Engineer: The target is an Arm DNA-binding domain-containing protein from Bacteroides.

Target sequence: MEKQLFVKLSLNFNLRSFKDESVMAIIYAVVNFNGQQFKVNTNMKVYKPNWDYRNQKAKVEPYLTKQENLNNSIANKKIIEIREKFEELKLSLFNKSIDNITQMKGLRTIDCGRRKFSIMMQHHVLR

Starting antibody Fv, numbered sequentially along each chain: VH: EVQLVQSGAEVKKPGSSVKVSCKASGGTFSDSGISWVRQAPGQGLEWMGVIFLSEDTANYAQKFQGRVTITADESTSTAYMELSSLRSEDTAVYYCARTSISGSDRDSWGQGTLVTVSS VL: NFMLTQPHSVSESPGKTVTISCTRSSGDIGRQGVQWYQQRPGSAPTTVIYESDDRASGVPDRFSGSIDSSSNSASLTISGLKTEDEADYYCQSVDSSTKIYVFGGGTKLTVL

A model of the two together, with the target as the first chain:
């Protein structure tokens, strides 16, 4: 069993809870970083009945209107982009941890505080 | 390009059940809805229900609720419609029809299956 | 949920233009979209128009679909009418909240 690198990351997408289903819900990216949770507004919206909670995506279905399917396809494209950029960020942080492990004799580990990680998310994933 | 091929004609007695198959070839099966539509002799088209394959959910017209079951097997690209407690007025041609998100080839129809209910 | 009302029959001479109406009883017909199907005697239906105004593959451009929001209706228009256009025509729409589809009663087109 290999110890994971110094950064533990996960990403999920959830809706902001609303009672009124006639109002579009905001899609949030929920990031866990070294035991800390961040909720980041994706600036995408979906009607609550049109959210697939299991697969964490907006529904695109023959029974939805053209406008709903267009909105939901755009939201899903953004979700995919965020996932892809998040995987790139994970790999970059993993590679930095590997480099630091190789130089561990007297060198610092990757230590990325909450603020610096939020900046990396904004610049690499959410922009 | 999308073709829907249905199972053959059936003769049934009142009170029994019938299960009609609809095999799709070509196009994407998993992102579509498969509707079942019947047409009694000399009558118009009557929508019975649909299965939406990506959701794996079925919805039925109120008239058929409790008697109709629509299912699908994605591994064989086949949808099924089962109608129970058959009556003589269920004598009709039963069609499957594919509805997709977009595209002209997404609203394809099967050839129809005649189901005759007689004693 | 809702009904789609079509005239029972329409007729017109070859070369002329005919319009078949489809009026929705409740809910905005323009939002949900309308499909049009053609059925010749003894044959399965075939799709003519999907999403209100898009022609299915292989359908001549003399067939067109439109929406009139003020009357909450859809129309199928056939110009340059040909004898092979003689068929039954059905409109269809959906209630996206219940996922229930509804057919109109059908219109028999006679080409005289």
């Amino acid at each position: 069993m290999e110890k994971q690198l110094f950064v533990k990351l996960s990403l999920n997408f959830n809706l902001r809870s609303f009672k009124d289903e006639s109002v579009m819900a905001i899609i949030y990216a929920v990031v866990n970083f070294n035991g800390q949770q961040f909720k980041v507004n994706t600036n995408m919206k979906v009607y609550k009945p049109n959210w697939d909670y299991r697969n964490q995506k907006a529904k695109v279905e023959p029974y939805l209107t053209k406008q709903e399917n267009l909105n939901n396809s755009i939201a899903n494209k953004k979700i995919i982009e965020i996932r892809e950029k998040f995987e790139e960020l994970k790999l970059s942080l993993f590679n930095k941890s590997i480099d630091n492990i190789t130089q561990m004799k007297g060198l610092r580990t990757i230590d990325c505080g909450r603020r610096k990680f939020s900046i990396m998310m904004q610049h690499h994933v959410l922009r | 390009e999308v073709q829907l091929v249905q199972s053959g004609a059936e003769v049934k007695k009142p009170g029994s059940s019938v299960k009609v198959s609809c095999k799709a070839s070509g196009g994407t099966f998993s992102d579509s809805g498969i509707s079942w539509v019947r047409q009694a002799p000399g009558q118009g088209l009557e929508w019975m229900g649909v299965i939406f394959l990506s959701e794996d959910t079925a919805n039925y017209a109120q008239k058929f609720q409790g008697r109709v079951t629509i299912t699908a097997d994605e591994s064989t690209s086949t949808a099924y419609m089962e109608l129970s407690s058959l009556r003589s007025e269920d004598t009709a041609v039963y069609y499957c029809a594919r509805t997709s998100i977009s595209g002209s080839d997404r609203d394809s129809w099967g050839q129809g299956t005649l189901v005759t209910v007689s004693s | 949920n809702f009904m789609l009302t079509q005239p029972h029959s329409v007729s017109e001479s070859p070369g002329k233009t005919v319009t078949i109406s489809c009026t929705r009883s409740s809910g905005d017909i323009g939002r949900q979209g309308v499909q049009w199907y053609q059925q010749r005697p003894g044959s399965a239906p075939t799709t003519v128009i999907y999403e209100s105004d898009d022609r299915a593959s292989g359908v001549p451009d003399r067939f067109s679909g439109s929406i009139d929001s003020s009357s909450n209706s859809a129309s199928l228009t056939i110009s340059g009418l040909k004898t092979e256009d003689e068929a039954d025509y059905y409109c269809q729409s959906v209630d996206s909240s219940t996922k229930i589809y509804v057919f109109g009663g059908g219109t028999k087109l006679t080409v005289l």

Analyst: Every structure and effect on binding here comes from computation, not from measurement.

Engineer: What does light E51D+V94R do?

Analyst: It is predicted to be neutral, so the starting Fv remains the working design. Light D51 trades a salt bridge with target K66 for a hydrogen bond to its backbone. Light R94 packs against target Y63, which valine only grazes, and bonds to its backbone. The gains and losses may cancel.

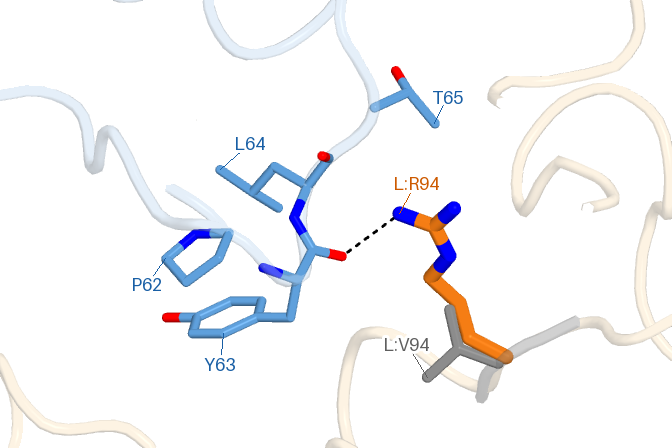
Light V94R near target P62, Y63, L64 and T65, with the old side chain overlaid in gray, the new one in orange and the target in blue. Throughout, dashed lines are the polar contacts of just the one model drawn; the description keeps to bonds found in a majority of the models.

Engineer: And heavy G103D + light V94R?

Analyst: That is a far better predicted binder and becomes the working design. Light R94 rests against target Y63, and light Y101 gains a hydrogen bond to the backbone of target P62. Heavy D103, like the glycine, makes no lasting contact. These changes hardly explain so large a gain, and neither mutation can be credited alone.

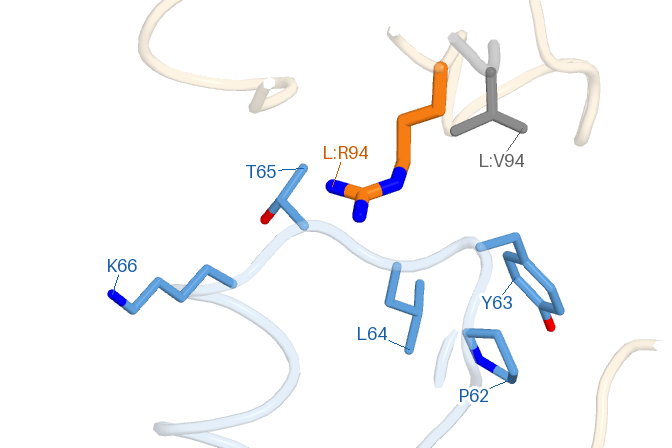
Light V94R beside the target stretch from P62 to K66.

Engineer: What about adding heavy I101R + light R31F?

Analyst: The variant is expected to be a weaker binder. Light F31 gives up arginine's salt bridge with target E68 to lie against target M24, Y47, Q67, E68 and N71. Heavy 101 moves from target V60, E61 and P62 to P62, Y63 and T65. The antibody shifts, and heavy F52, S54 and E55 lose contacts with target E61 or P62, which may outweigh the new packing.

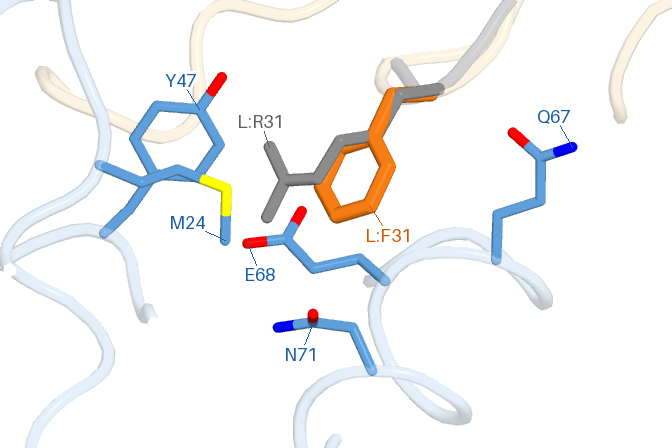
Light R31F overlaid among target M24, Y47, Q67, E68 and N71.

Engineer: How does light R31F+K99Q fare?

Analyst: It is predicted to be deleterious. Light F31 finds the same patch, while light 99 leaves target Y63 for P49. Again the antibody shifts and sheds the same heavy-chain contacts, apparently without enough compensation.

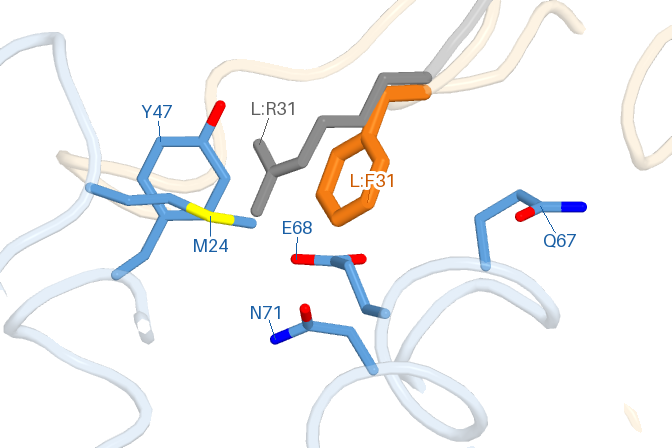
Light R31F superimposed at target M24, Y47, Q67, E68 and N71.

Engineer: And heavy I101R+D105G + light R31F+E51D?

Analyst: This is a better predicted binder, and all four mutations enter the working design. The antibody shifts with light F31 on its patch, and light S96 now engages target Y47 and E68. Where light E51 only packs against target K66, D51 adds a salt bridge and backbone hydrogen bonds. Heavy R101 contacts target P62 and Y63, while heavy 105 has no stable contact either way. Since heavy I101R + light R31F is unfavorable by itself, the difference lies in heavy D105G, light E51D or both. The shorter acid may suit the shifted position.

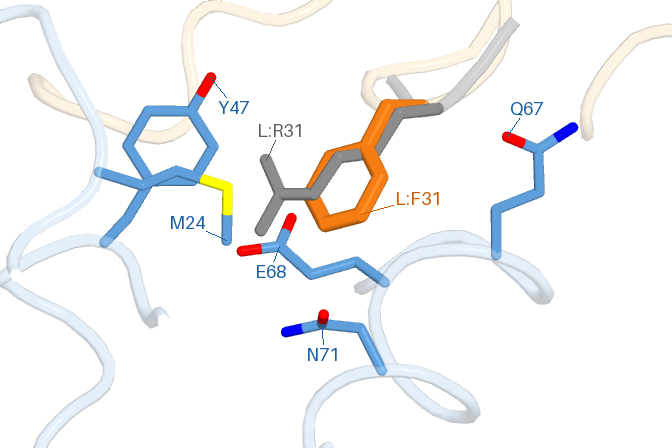
Light R31F in overlay, surrounded by target M24, Y47, Q67, E68 and N71.

Engineer: What happens with heavy R101Y + light Q32Y?

Analyst: A much weaker binder is expected. In the working design, heavy R101 lies against target P62 and Y63, and light Q32 against target Y47. Rigid rings may not fit there, but the variant cannot be placed reliably, so its contacts offer no explanation.

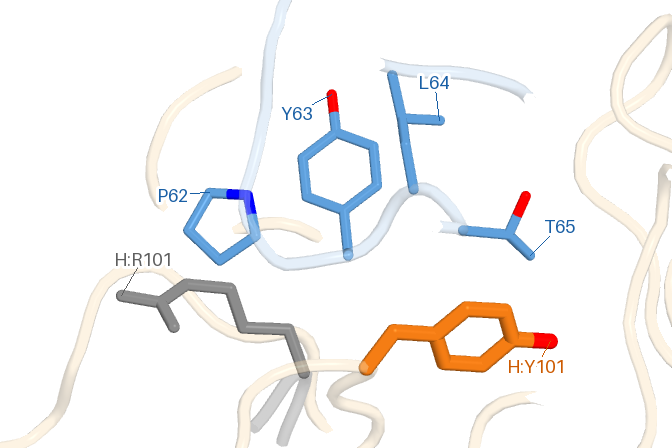
Heavy R101Y with target P62, Y63, L64 and T65.

Engineer: And light Q32M+D51N?

Analyst: That pair is predicted to be strongly deleterious. Light M32 keeps the packing against target Y47. Light N51 still touches target K66 but loses aspartate's salt bridge and hydrogen bonds, and light D53 loses its bridge to that lysine too. Asparagine is about the size of aspartate, which suggests that charge matters, though methionine may contribute.

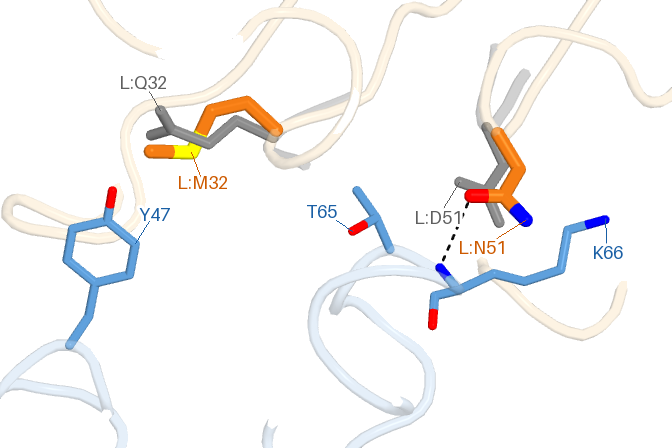
Light D51N and Q32M near target Y47, T65 and K66.

Engineer: What does heavy E55V + light G30Y give?

Analyst: A poorer predicted binder. Valine removes a like-charge pairing with target E61, but also glutamate's hydrogen bond and packing with target Y63. Light Y30 packs against target Q67, which glycine scarcely reaches, yet neighboring light F31 loses its backbone bond to that residue. Either mutation could be responsible.

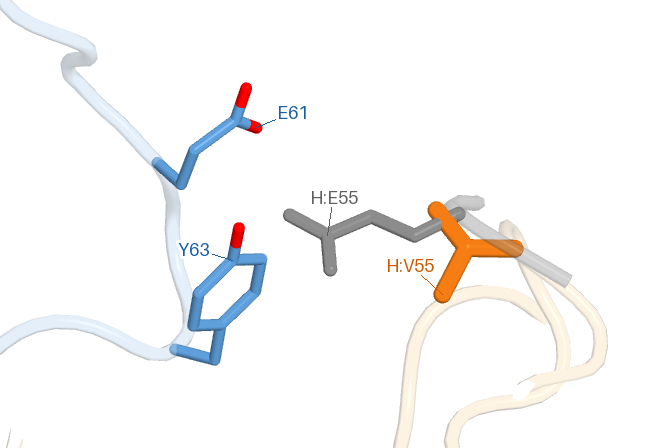
Heavy E55V beside target E61 and Y63.

Engineer: How about light F31I+D51S?

Analyst: It is expected to be a far weaker binder, and no dependable arrangement emerges. Isoleucine lacks the flat ring that covers the patch around target Y47, and serine has no charge to offer target K66. Plausibly both anchors suffer.

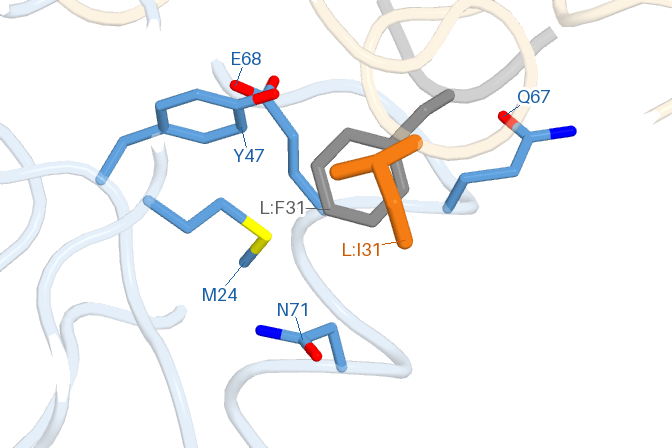
Light F31I with target M24, Y47, Q67, E68 and N71.

Engineer: And light D51E+R94H?

Analyst: The predicted effect is deleterious. Light E51 keeps the charge but loses the salt bridge and its own backbone's bond to target K66, hinting that length also matters. Light 94 exchanges packing against target Y63 for a hydrogen bond to E68, and light F31 loses its backbone bonds to target T65 and Q67.

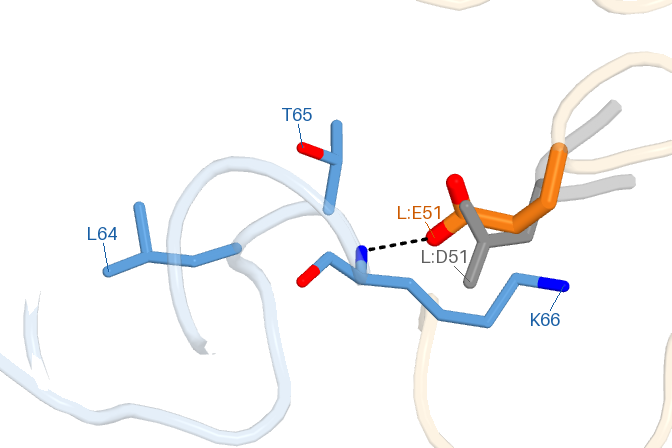
Light D51E next to target L64, T65 and K66.

Engineer: What comes of light K99Q+I100T?

Analyst: It is predicted to be beneficial, and both mutations join the working design. Light Q99 keeps the packing against target P49 while removing a positive charge near target K59, probably easing repulsion. Light 100 has no lasting contact before or after. Light R94 gains a salt bridge with target E68, although light D51 loses its bridge with target K66, so that particular bridge seems dispensable.

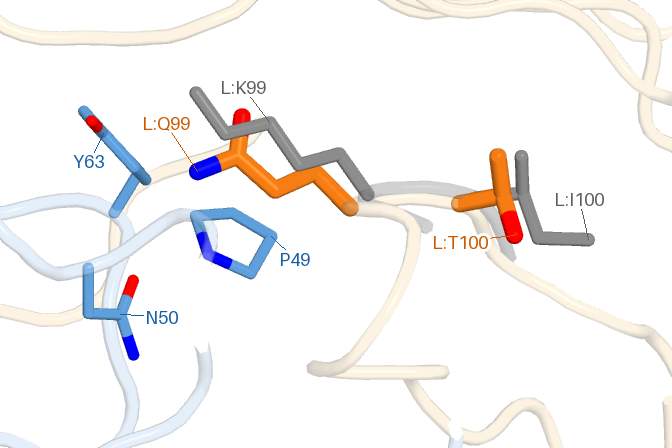
Light K99Q and I100T near target P49, N50 and Y63.

Engineer: And heavy D31Y+R101K?

Analyst: Predicted binding is essentially unchanged, so the working design stands. Heavy 31 only brushes target P62 with either side chain. Heavy K101 keeps the positive charge and contacts target P62 instead of Y63, seemingly an even exchange.

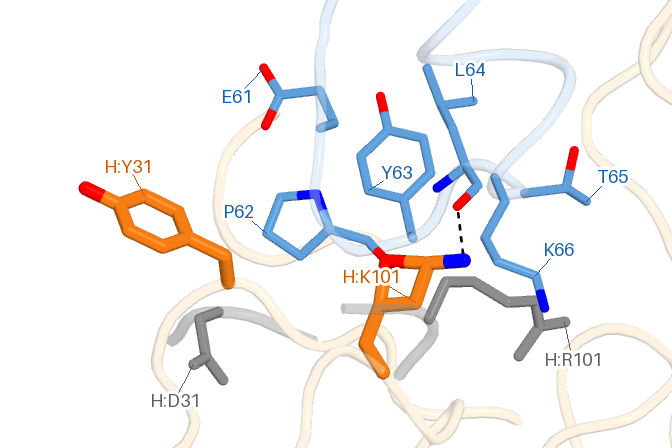
Heavy R101K and D31Y along target E61 to K66.

Engineer: What about light F31Y+D51L?

Analyst: This is a far poorer predicted binder. Light Y31 retains most of phenylalanine's patch, apart from target N71. Light L51 loses aspartate's hold on target K66, and the salt bridges from light D53 and D54 to that lysine also vanish. Disrupting this acidic cluster looks the likelier cause, but the tyrosine is not tested separately.

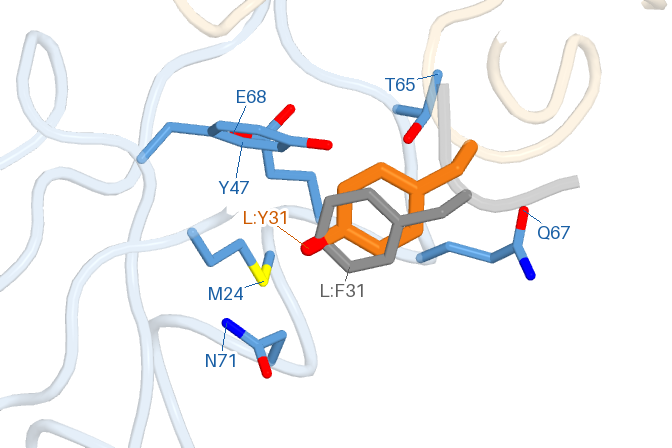
Light F31Y among target M24, Y47, T65, Q67, E68 and N71.

Engineer: How does heavy D31E + light S96T do?

Analyst: It is expected to be a weaker binder. Heavy 31 stays at the fringe, by target P62. Light T96 keeps serine's contacts with target Y47 and E68 and adds packing against E68, but light S97 loses target Y47. The extra methyl may crowd the loop, though the contacts do not settle it.

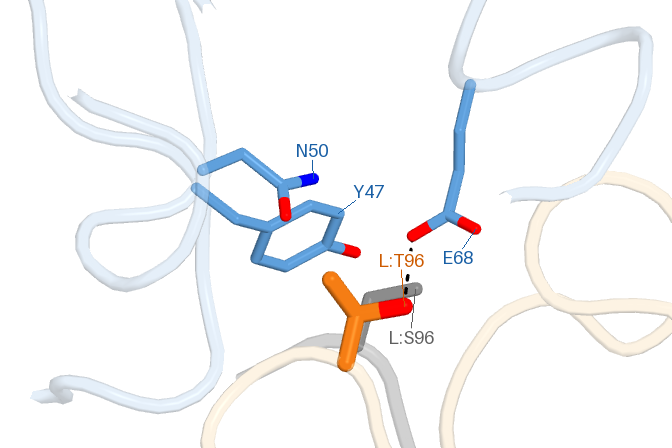
Light S96T beside target Y47, N50 and E68.

Engineer: And heavy D31E+S100D?

Analyst: That variant is predicted to be neutral and is not carried forward. Both positions merely graze target P62, before and after. Tolerance of heavy D31E here points to light S96T as the likely liability in the previous variant.

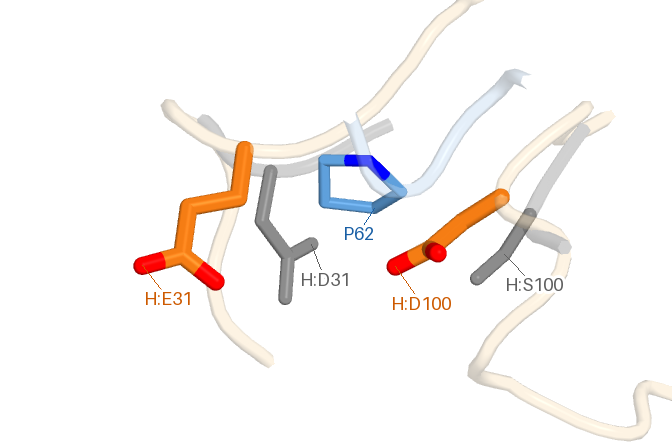
Heavy S100D and D31E around target P62.

Engineer: What does heavy R101T+S102T + light D51E+R94V do?

Analyst: It gives a much poorer predicted binder. Heavy T101 swaps packing against target Y63 for hydrogen bonds to the P62 and L64 backbone, while heavy T102 replaces a backbone bond to target P62 with packing. Light V94 loses the salt bridge to target E68. Light E51 loses a backbone hydrogen bond to target K66, and light D53 its salt bridge there. The lost charge pairs may dominate, but the four effects cannot be separated.

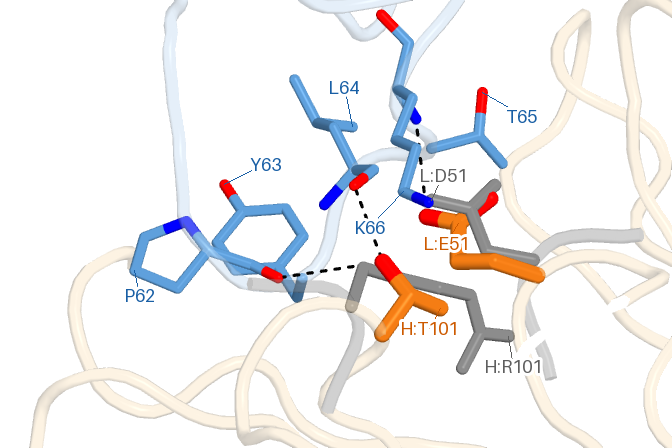
Heavy R101T and light D51E along target P62 to K66.

Engineer: Which design is best overall?

Analyst: The one with heavy I101R+G103D+D105G and light R31F+E51D+V94R+K99Q+I100T. It is a far better predicted binder than the start, with a confidently modelled interface.

Its sequence is: VH: EVQLVQSGAEVKKPGSSVKVSCKASGGTFSDSGISWVRQAPGQGLEWMGVIFLSEDTANYAQKFQGRVTITADESTSTAYMELSSLRSEDTAVYYCARTSRSDSGRDSWGQGTLVTVSS VL: NFMLTQPHSVSESPGKTVTISCTRSSGDIGFQGVQWYQQRPGSAPTTVIYDSDDRASGVPDRFSGSIDSSSNSASLTISGLKTEDEADYYCQSRDSSTQTYVFGGGTKLTVL

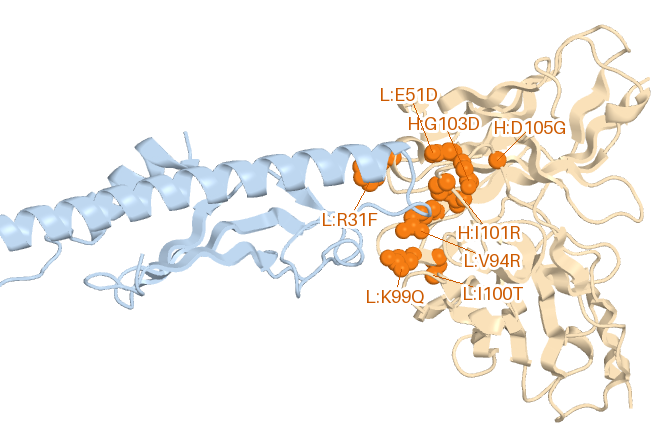
The whole final complex, with the target pale blue, the binder pale orange and side chains that differ from the start as orange spheres.

Engineer: What does this target want from a binder?

Analyst: The predictions favor phenylalanine at light 31, over target M24, Y47, Q67, E68 and N71, combined with a short acid at light 51, where light D51, D53 and D54 gather around target K66. They also favor arginine at light 94 for target E68, a small serine at light 96 by target Y47, and uncharged glutamine at light 99, where lysine approaches target K59. On the heavy chain, aromatic F52, hydrogen-bonding E55 and long R101 hold target Y63, while heavy S102 pairs backbones with target P62.

Because the mutations come in groups, these preferences are inferences and depend on context: light R31F is part of a gain only when light E51D and heavy D105G come too. Heavy 31 and 100 appear tolerant. The predictions argue against replacing light D51 once light F31 is seated, even with glutamate or asparagine, against branching at light 96, and against paired tyrosines at heavy 101 and light 32.